# An antibody Fv against a DUF2750 protein

Our target was a DUF2750 domain-containing protein from Bacillales. The site spanned helices, strands and a loop running from Asp36 to Thr41. It was rich in acids, including Asp37, Glu74, Glu80, Glu84, Glu91 and Asp92, and also offered the aromatic and nonpolar side chains of Tyr35, Trp39, Met49, Ile51, Phe85 and Met89.

Target sequence: MNQKEFESVIKQPPNIRYEYFIKKVVAYEEVWGLYDDGWATAQDDDGNMLIPFFPKKEFAENCSVCEWSNFKAEPIELDEFINEFLIPMKEDRVKPSIFPTDNDTAVVEIDVILRDLNNELENY

Starting antibody: VH: QVQLVQSGAEVKKPGASVKVSCKGSGYSLKYKFIHWVRQAPGQRLEWIGEINFYNGNTKYNQKFKGRVTLTVDISASTAYMELSSLRSEDTAVYYCARDLAFNKPLRIKLIWGQGTLVTVSS VL: DVVMTQSPLSLPVTPGEPASISCRSSQSLLNSNGINLLNWYLQKPGQSPQLLIYGGSIRASGVPDRFSGSGSGTDFTLKISRVEAEDVGVYYCMQGLQLPLTFGQGTKVEIK

In silico complex, binder last:
């Protein structure tokens, strides 16, 4: 990915980055997380646990700072993301944080993400 | 949904070693910790150790220090536990379990294999 | 090591009656995120343990709602509102806060 594309995408608002995420994840059939003997987490204002996910390695690496400086970007296959992350996260009441940046993130209900992934998969 | 399938029962003599396998399917073990736990007849469940399936990092119960080795074969989706210098008190059912937790502080949601009986007798 | 203590160790029940099992830990199981690292497992005769409750109170997928977990810190309770024949077996609590993982002695639930 060239630097111009990187800079353009990362500046977009959360809803646009979410749409980018859905399209790229389905196109490449992979999701990126931050891993260090467990997946990186954060808490929202209500104390709910969040797990960050990214459409590409470079975006995950951009967030490997501060408390996450020891985490490495690791790929997750799309089937694995659905069956081993999203579905169990719903049961555990853990929320996905989609494509976070320094300023904000998209926190989207898991049922909405599953629907949007399925709809995008139908284009292929 | 995903099941862990362990190798069959073993009969061993004192001083021998045993290697128990624990197979998952597809990506079911990827990035997961695999725990090993045993249950001797009439005794509590006893934690043996853990291994990170992706990177092979291990932690052992000090009780088994020097006698247990945990390994993984990523391409075969299989974890192994080898216990050496067997004694009669090592007779037990040995379980593998995968931890479904996403983060270290939440690493307690175990899904267990069917168990492997290891009998140590002369 | 964190010591886990269950009571009672034997619990004969009549089908349809409630059952209650106590688990106490030698130290608090509440982590810095406000989560109790306490699980309940059922080992039915001839089977491996199966997860019933995690996080002190969250039912695992497929576990009937007659099972409920409560408590925090050092004192935890598993309740079965109406015991059924398939609920017989040995119930274990487990702490996941520190390695080694440690289990209670087990509570044998059986039909009287």
């Amino acid at each position: 990915m060239n630097q111009k594309e990187f800079e353009s995408v990362i500046k977009q608002p959360p809803n646009i980055r979410y749409e980018y995420f859905i399209k790229k994840v389905v196109a490449y059939e992979e999701v990126w997380g931050l891993y260090d003997d467990g997946w990186a987490t954060a808490q929202d204002d209500d104390g709910n646990m969040l797990i960050p996910f990214f459409p590409k390695k470079e975006f995950a690496e951009n967030c490997s700072v501060c408390e996450w400086s020891n985490f490495k970007a690791e790929p997750i296959e799309l089937d694995e993301f659905i069956n081993e992350f999203l579905i169990p996260m719903k049961e555990d009441r853990v929320k996905p944080s989609i494509f976070p940046t320094d300023n904000d993130t998209a926190v989207v209900e898991i049922d909405v993400i599953l629907r949007d992934l399925n709809n995008e998969l139908e284009n292929y | 949904q995903v099941q862990l399938v362990q190798s069959g029962a073993e009969v061993k003599k004192p001083g021998a070693s045993v290697k128990v396998s624990c197979k998952g399917s597809g990506y079911s073990l990827k990035y997961k910790f695999i725990h090993w736990v045993r249950q001797a007849p009439g005794q509590r469940l006893e934690w043996i150790g853990e291994i990170n399936f992706y990177n092979g990092n291990t932690k052992y119960n000090q009780k088994f220090k020097g006698r247990v080795t945990l390994t993984v074969d990523i391409s075969a989706s299989t974890a192994y536990m080898e216990l050496s210098s067997l004694r009669s008190e090592d007779t037990a059912v040995y379980y593998c379990a995968r931890d479904l937790a996403f983060n270290k502080p939440l690493r307690i949601k175990l899904i267990w294999g069917q168990g492997t009986l290891v009998t140590v007798s002369s | 090591d964190v010591v886990m203590t269950q009571s009672p160790l034997s619990l004969p029940v009549t089908p349809g009656e409630p059952a209650s099992i106590s688990c106490r830990s030698s130290q608090s199981l509440l982590n810095s995120n406000g989560i109790n690292l306490l699980n309940w497992y059922l080992q039915k005769p001839g089977q491996s343990p199966q997860l019933l409750i995690y996080g002190g109170s969250i039912r695992a997928s497929g576990v009937p709602d007659r099972f409920s977990g409560s408590g925090s810190g050092t004192d935890f309770t598993l309740k079965i509102s109406r015991v059924e024949a398939e609920d017989v077996g040995v119930y274990y609590c487990m702490q996941g806060l520190q390695l080694p993982l440690t289990f209670g002695q087990g509570t044998k639930v059986e039909i009287k």

All the structures and binding effects described here were computed, and none was measured. Antibody residues carry HC or LC, for heavy or light chain, and unlabelled residues belong to the target. Numbering runs sequentially along each chain.

At the outset, the first two HC loops lay against Tyr35 and the nearby acids, while the third reached the nonpolar patch around Trp39. Each step edited the best design so far, the current lead, and was judged against it.

## The heavy-chain loops and their surroundings

Step 1 changed HC tyrosine 31 to isoleucine, HC phenylalanine 102 to asparagine and LC alanine 60 to arginine. The set was predicted to be very harmful. HC Tyr31 had rested against Tyr35, Trp39 and Glu74 and hydrogen bonded to the Pro75 backbone. HC Phe102 had nestled among Trp39, Ile51, Phe85, Pro88 and Met89, whereas LC Ala60 had no lasting contact. The variant could not be placed reliably on the target, plausibly because two well-packed rings disappeared at once.

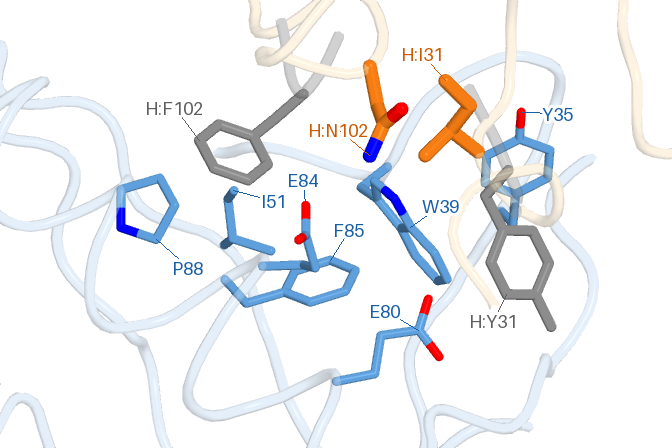
HC phenylalanine 102 to asparagine and HC tyrosine 31 to isoleucine are overlaid on the earlier pose near Tyr35, Trp39 and Phe85, with old side chains gray, new ones orange and target residues blue. Here and below, any dashes link polar atoms that lie close in one sampled model; a bond that most other predictions lack is treated as absent in the text.

In step 2, HC lysine 104 to arginine and HC isoleucine 108 to valine were predicted to be neutral, and the current lead stayed. Neither original residue had engaged the target steadily. HC Arg104 only grazed Asp37 and HC Val108 remained uninvolved, so these conservative edits probably had little to gain or lose.

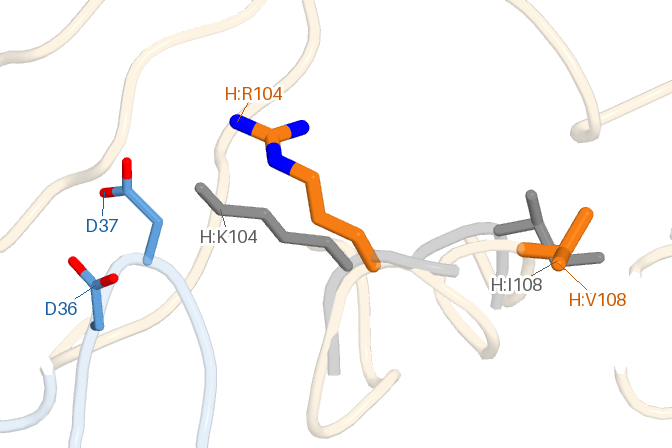
HC lysine 104 to arginine and HC isoleucine 108 to valine appear with Asp36 and Asp37.

Step 3 paired HC asparagine 52 to phenylalanine with HC lysine 109 to arginine, and the variant was predicted to bind much more weakly. HC Asn52 had hydrogen bonded to Tyr35 and Asp37, and HC Lys109 had formed salt bridges with Glu91 and Asp92. No dependable pose emerged afterwards. Arginine preserves the charge, while a phenyl ring cannot replace an amide's hydrogen bonds, so HC Phe52 was the likelier cause, though it was never tested alone.

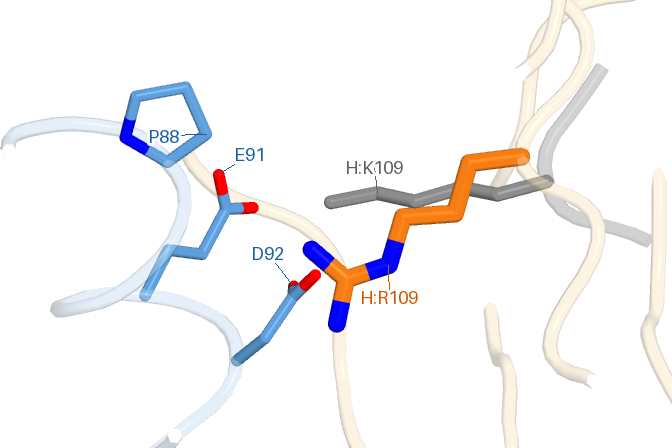
HC lysine 109 to arginine is overlaid on the earlier pose beside Pro88, Glu91 and Asp92.

Step 4 brought HC lysine 30 to tryptophan, HC tyrosine 31 to methionine and HC tyrosine 54 to histidine. By the score, it was far inferior. The original residues had supplied, respectively, a salt bridge to Glu80, a ring against Tyr35 and Trp39, and a hydrogen bond to Glu74. The variant's binding geometry was uncertain, so we could only infer that losing the charge or the packing mattered.

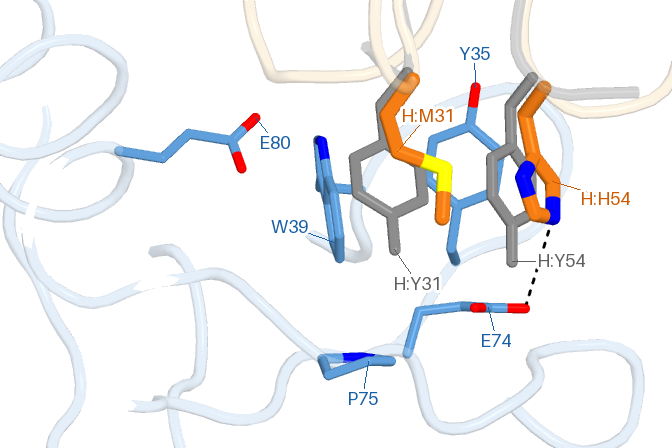
HC tyrosine 31 to methionine and HC tyrosine 54 to histidine are shown with Tyr35, Trp39, Glu74 and Pro75.

HC phenylalanine 33 to glycine and HC phenylalanine 102 to methionine made up step 5, which was predicted to be strongly deleterious. HC Phe33 had leaned on Asp37, and glycine left no side chain to do so. HC Met102 merely brushed Trp39 and its neighbours, without the former backbone hydrogen bond to Trp39. The antibody shifted, and HC Leu106 came away from Met49. A new salt bridge from HC Lys32 to Glu80 apparently could not make up for the lost packing.

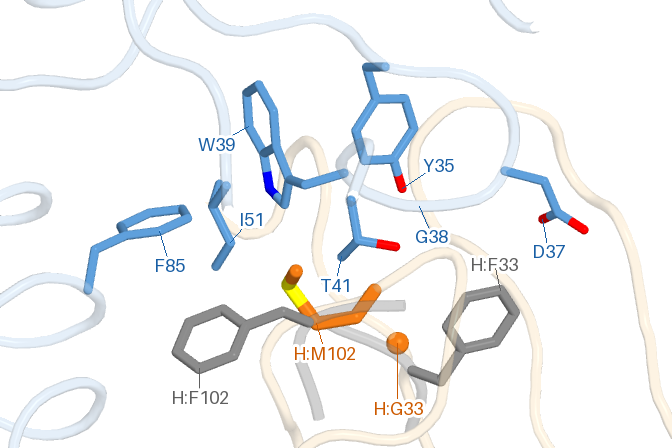
HC phenylalanine 102 to methionine and HC phenylalanine 33 to glycine are drawn with Asp37, Trp39, Ile51 and Phe85.

Step 6 combined HC lysine 30 to phenylalanine, HC tyrosine 31 to valine and LC serine 61 to arginine. Predicted binding was far weaker. LC Ser61 had only skimmed Glu91, so the more probable costs were the salt bridge from HC Lys30 and the broad ring of HC Tyr31, which a short, branched valine could hardly imitate. The new pose was too uncertain to confirm this.

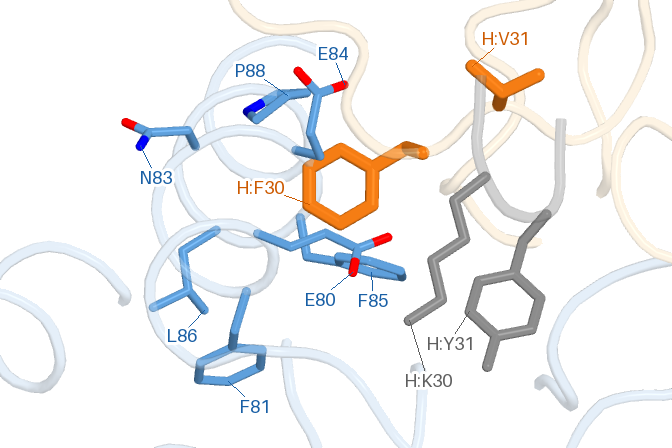
HC tyrosine 31 to valine and HC lysine 30 to phenylalanine are superimposed on the earlier pose, with Glu80, Glu84 and Phe85.

## The nonpolar patch and its borders

For step 7, the edits were HC phenylalanine 33 to tyrosine and LC asparagine 33 to phenylalanine. They were predicted to be harmless but brought no gain, and were not kept. HC Tyr33 lay against Asp37 as phenylalanine had. LC Phe33 settled onto Met49, which asparagine had scarcely reached. A ring suits methionine's nonpolar side chain, but the added contact gave this pair no evident advantage.

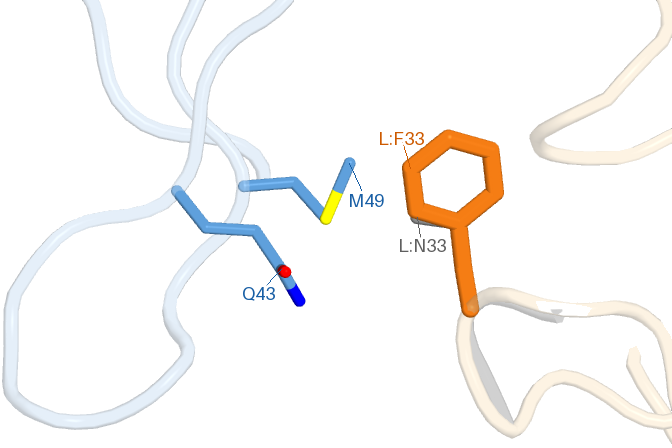
LC asparagine 33 to phenylalanine is shown beside Gln43 and Met49.

Step 8, HC tyrosine 27 to asparagine with HC phenylalanine 102 to valine, was inferior by the score. HC Tyr27 had stretched across Asp79, Glu80 and Glu84 and hydrogen bonded to Asn83, while asparagine made only a glancing contact with Glu77. HC Val102 still met Ile51, Phe85 and Met89, but lost both the packing and the backbone bond with Trp39. Both replacements may have been too short.

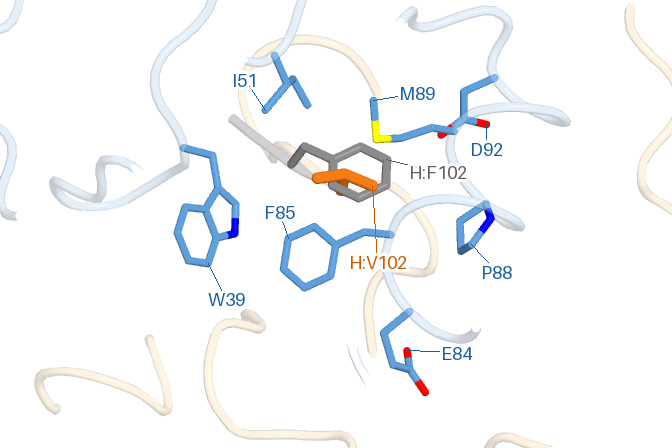
HC phenylalanine 102 to valine appears with Trp39, Ile51, Phe85 and Met89.

Step 9 changed HC phenylalanine 102 to histidine and LC tyrosine 54 to arginine, a combination predicted to be harmful. HC His102 touched Trp39 and Phe85 and bonded to the Glu84 backbone, but gave up Ile51, Met89 and the backbone bond to Trp39. A polar ring probably suited this greasy patch less well. In the framework, LC Arg54 traded tyrosine's hydrogen bond to Asp92 for a salt bridge with Glu91.

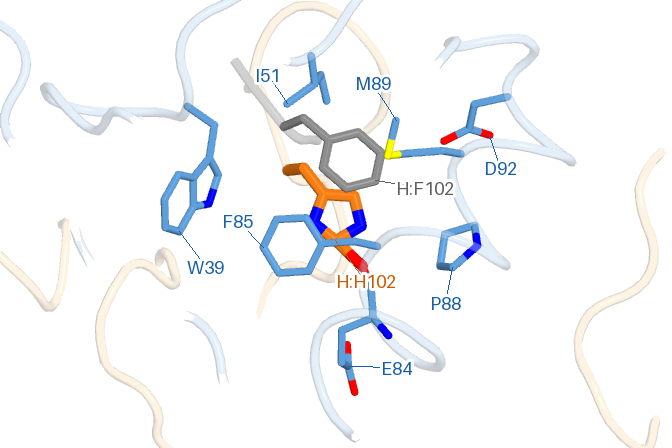
HC phenylalanine 102 to histidine is drawn with Trp39, Ile51, Glu84 and Phe85.

With HC asparagine 103 to methionine and LC isoleucine 35 to leucine, the step 10 variant was predicted to bind more weakly. HC Asn103 had bonded to the Trp39 backbone and rested on Thr41. Methionine lay against Gly38 and Phe71 instead, bonding to Trp39 through its own backbone. LC Leu35 gained contacts with Asp92 and Arg93, while LC Tyr54 moved its packing from Asp92 to Glu91. These exchanges did not clearly explain the decline.

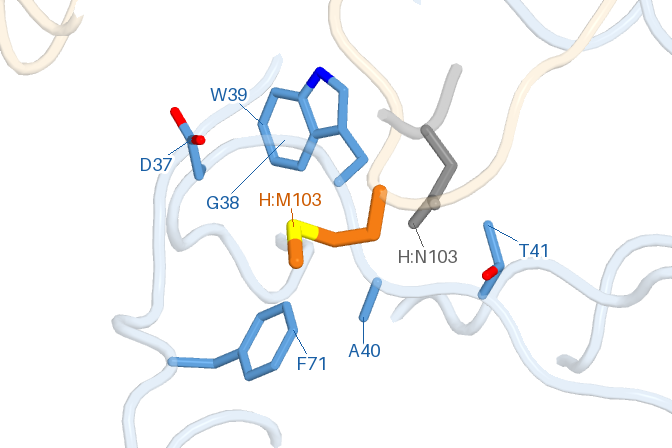
HC asparagine 103 to methionine is shown with Gly38, Trp39, Thr41 and Phe71.

Step 11 introduced HC tyrosine 54 to histidine, HC asparagine 55 to leucine and HC phenylalanine 102 to leucine. Together they were predicted to be beneficial, and this design became the current lead. HC His54 kept the hydrogen bond to Glu74 and added packing against Tyr35. HC Leu55 gave up a hydrogen bond to Asp37 to lie against that residue and Tyr35, and HC Asn57 supplied a replacement bond.

Unlike the earlier substitutes, HC Leu102 held on to Trp39, Ile51, Phe85 and Met89 along with the backbone bond. One reading was that leucine preserved the core while the second loop covered Tyr35 better, but no single edit could be credited.

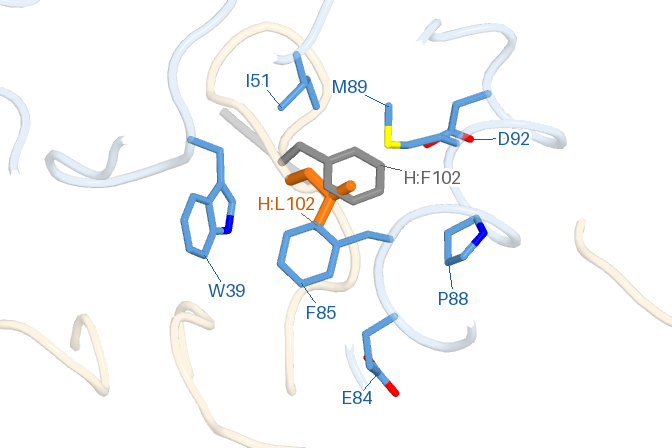
HC phenylalanine 102 to leucine appears among Trp39, Ile51, Phe85 and Met89.

## Around Tyr35 and Trp39

Step 12 took the new current lead and changed HC lysine 30 to arginine, HC tyrosine 31 to leucine and HC phenylalanine 33 to tyrosine. The result was far inferior by the score. HC Arg30 paired with Glu74 in place of Glu80. HC Leu31 retained tyrosine's packing partners but lost its hydrogen bonds to Glu74 and the Pro75 backbone. HC Tyr33 gained a bond to Asp37 as HC Asn52 lost one. This suggested that the first loop needed particular polar contacts as well as packing.

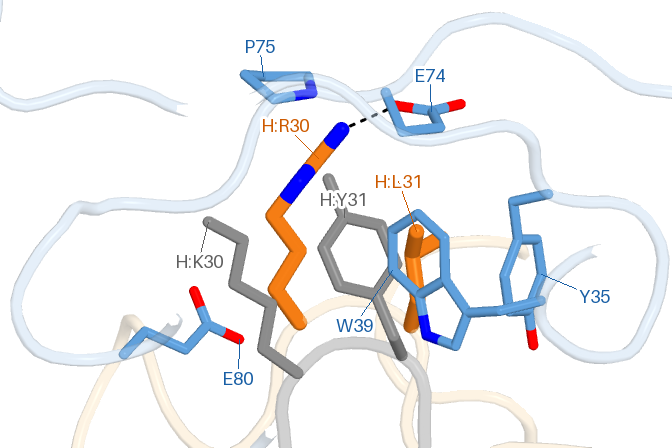
HC tyrosine 31 to leucine and HC lysine 30 to arginine are drawn with Tyr35, Glu74, Pro75 and Glu80.

In step 13 came HC leucine 55 to phenylalanine, HC leucine 102 to threonine and HC proline 105 to alanine, jointly predicted to be highly deleterious. HC Phe55 stayed on Tyr35 and exchanged Asp37 for Glu74, and HC Ala105 touched Met49 as proline had. Small, polar HC Thr102, however, hardly reached Trp39 and Phe85. An underfilled patch seemed the likeliest cause, although the salt bridge from HC Lys30 to Glu80 also vanished.

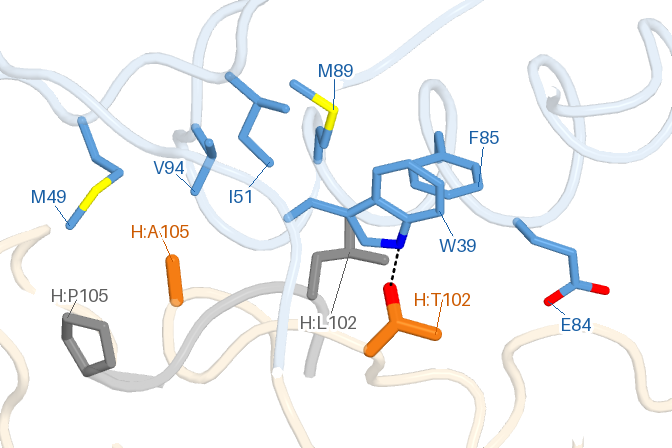
HC leucine 102 to threonine and HC proline 105 to alanine are shown with Trp39, Met49, Ile51 and Phe85.

Step 14 joined HC tyrosine 31 to phenylalanine with LC tyrosine 54 to lysine. This antibody was predicted to bind far more weakly, and it had no trustworthy pose. Phenylalanine lacked the hydroxyl with which HC Tyr31 had bonded to Glu74 and Pro75, and the other edit removed a tyrosine that touched Glu91 and bonded to Asp92. Either loss, or both, could have been responsible.

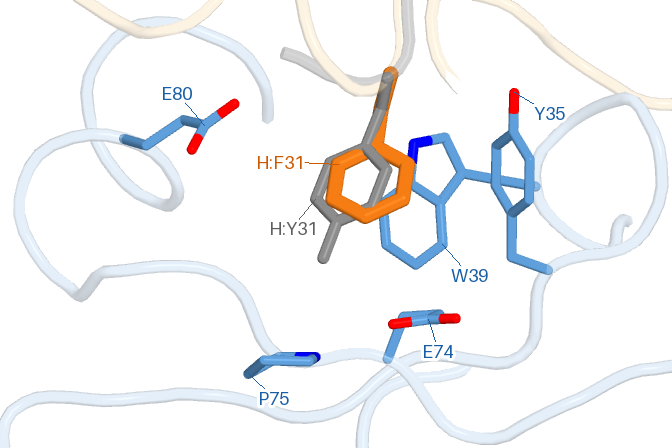
HC tyrosine 31 to phenylalanine appears with Tyr35, Trp39, Glu74 and Pro75.

## The Asp37 loop and Met49

Step 15, HC phenylalanine 33 to histidine plus LC asparagine 33 to phenylalanine, was predicted to be helpful, and both edits entered the current lead. HC His33 kept a ring against Asp37 and added a hydrogen bond to it. LC Phe33 covered Gln43 and Met49, where asparagine had only brushed Gln43. HC Arg107 gained a salt bridge to Asp37, HC Lys104 bonded to the Asp36 backbone and HC Asn103 to Thr41, although HC Asn57 lost its bond to Asp37.

Recall that the same LC edit had been part of a neutral pair in step 7. That pointed towards histidine or the combination, but the current lead had also changed in between.

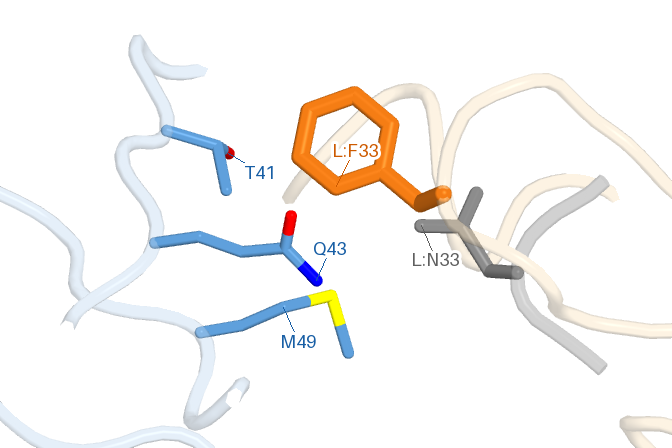
LC asparagine 33 to phenylalanine is drawn with Thr41, Gln43 and Met49.

Step 16 changed HC asparagine 57 to arginine and LC alanine 60 to phenylalanine. The predicted effect was neutral, and neither edit was carried forward. HC Arg57 formed salt bridges with Asp36 and Asp37, where asparagine had made little contact, but HC Arg107 lost its own bridge to Asp37. The two arginines may have competed for one acid. LC Phe60 only grazed Glu91.

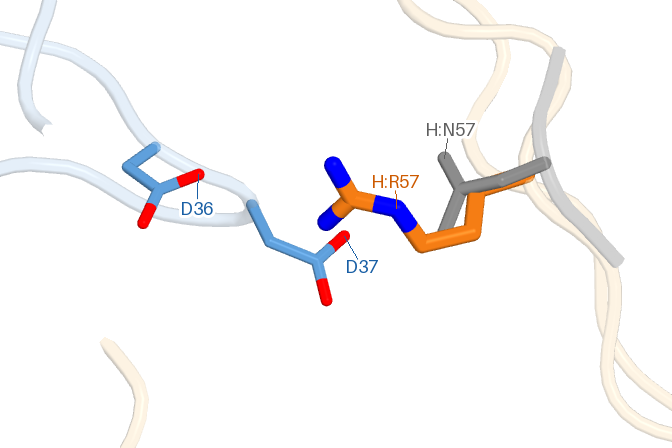
HC asparagine 57 to arginine is shown beside Asp36 and Asp37.

## The whole interface

The best design came from step 15 and was far superior to the start by the score, with a confidently modelled interface. It carried HC His33, HC His54, HC Leu55, HC Leu102 and LC Phe33.

Final antibody: VH: QVQLVQSGAEVKKPGASVKVSCKGSGYSLKYKHIHWVRQAPGQRLEWIGEINFHLGNTKYNQKFKGRVTLTVDISASTAYMELSSLRSEDTAVYYCARDLALNKPLRIKLIWGQGTLVTVSS VL: DVVMTQSPLSLPVTPGEPASISCRSSQSLLNSFGINLLNWYLQKPGQSPQLLIYGGSIRASGVPDRFSGSGSGTDFTLKISRVEAEDVGVYYCMQGLQLPLTFGQGTKVEIK

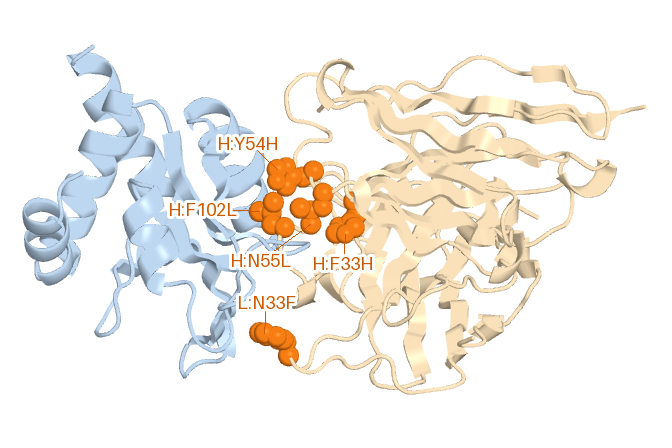
The final complex is shown with the target pale blue, the antibody pale orange and side chains that differ from the start as orange spheres.

So what did this target want from a binder? The predictions favored leucine or phenylalanine at HC 102, covering Trp39, Ile51, Phe85 and Met89 while the backbone bonded to Trp39. They also favored tyrosine at HC 31, with a ring for packing and a hydroxyl for the Pro75 backbone. Every variant that replaced it fared far worse, though each carried other edits too.

Around that core, they favored hydrogen-bonding side chains at HC His33 and HC Asn52 for Asp37, and at HC His54 for Glu74. Nonpolar HC Leu55 covered Tyr35, and LC Phe33 covered Met49. HC Lys30, HC Lys32, HC Arg107 and HC Lys109 met the surrounding acids, while LC Tyr54 bonded to Asp92.

With the caution that edits always came in groups, the predictions argued against small or polar residues, or flexible methionine, at HC 102, against a bulky ring at HC 52, and against stripping the first HC loop of its tyrosines or of HC Lys30. Even on this acidic surface, adding an arginine beside an acid that already had a partner brought no predicted gain.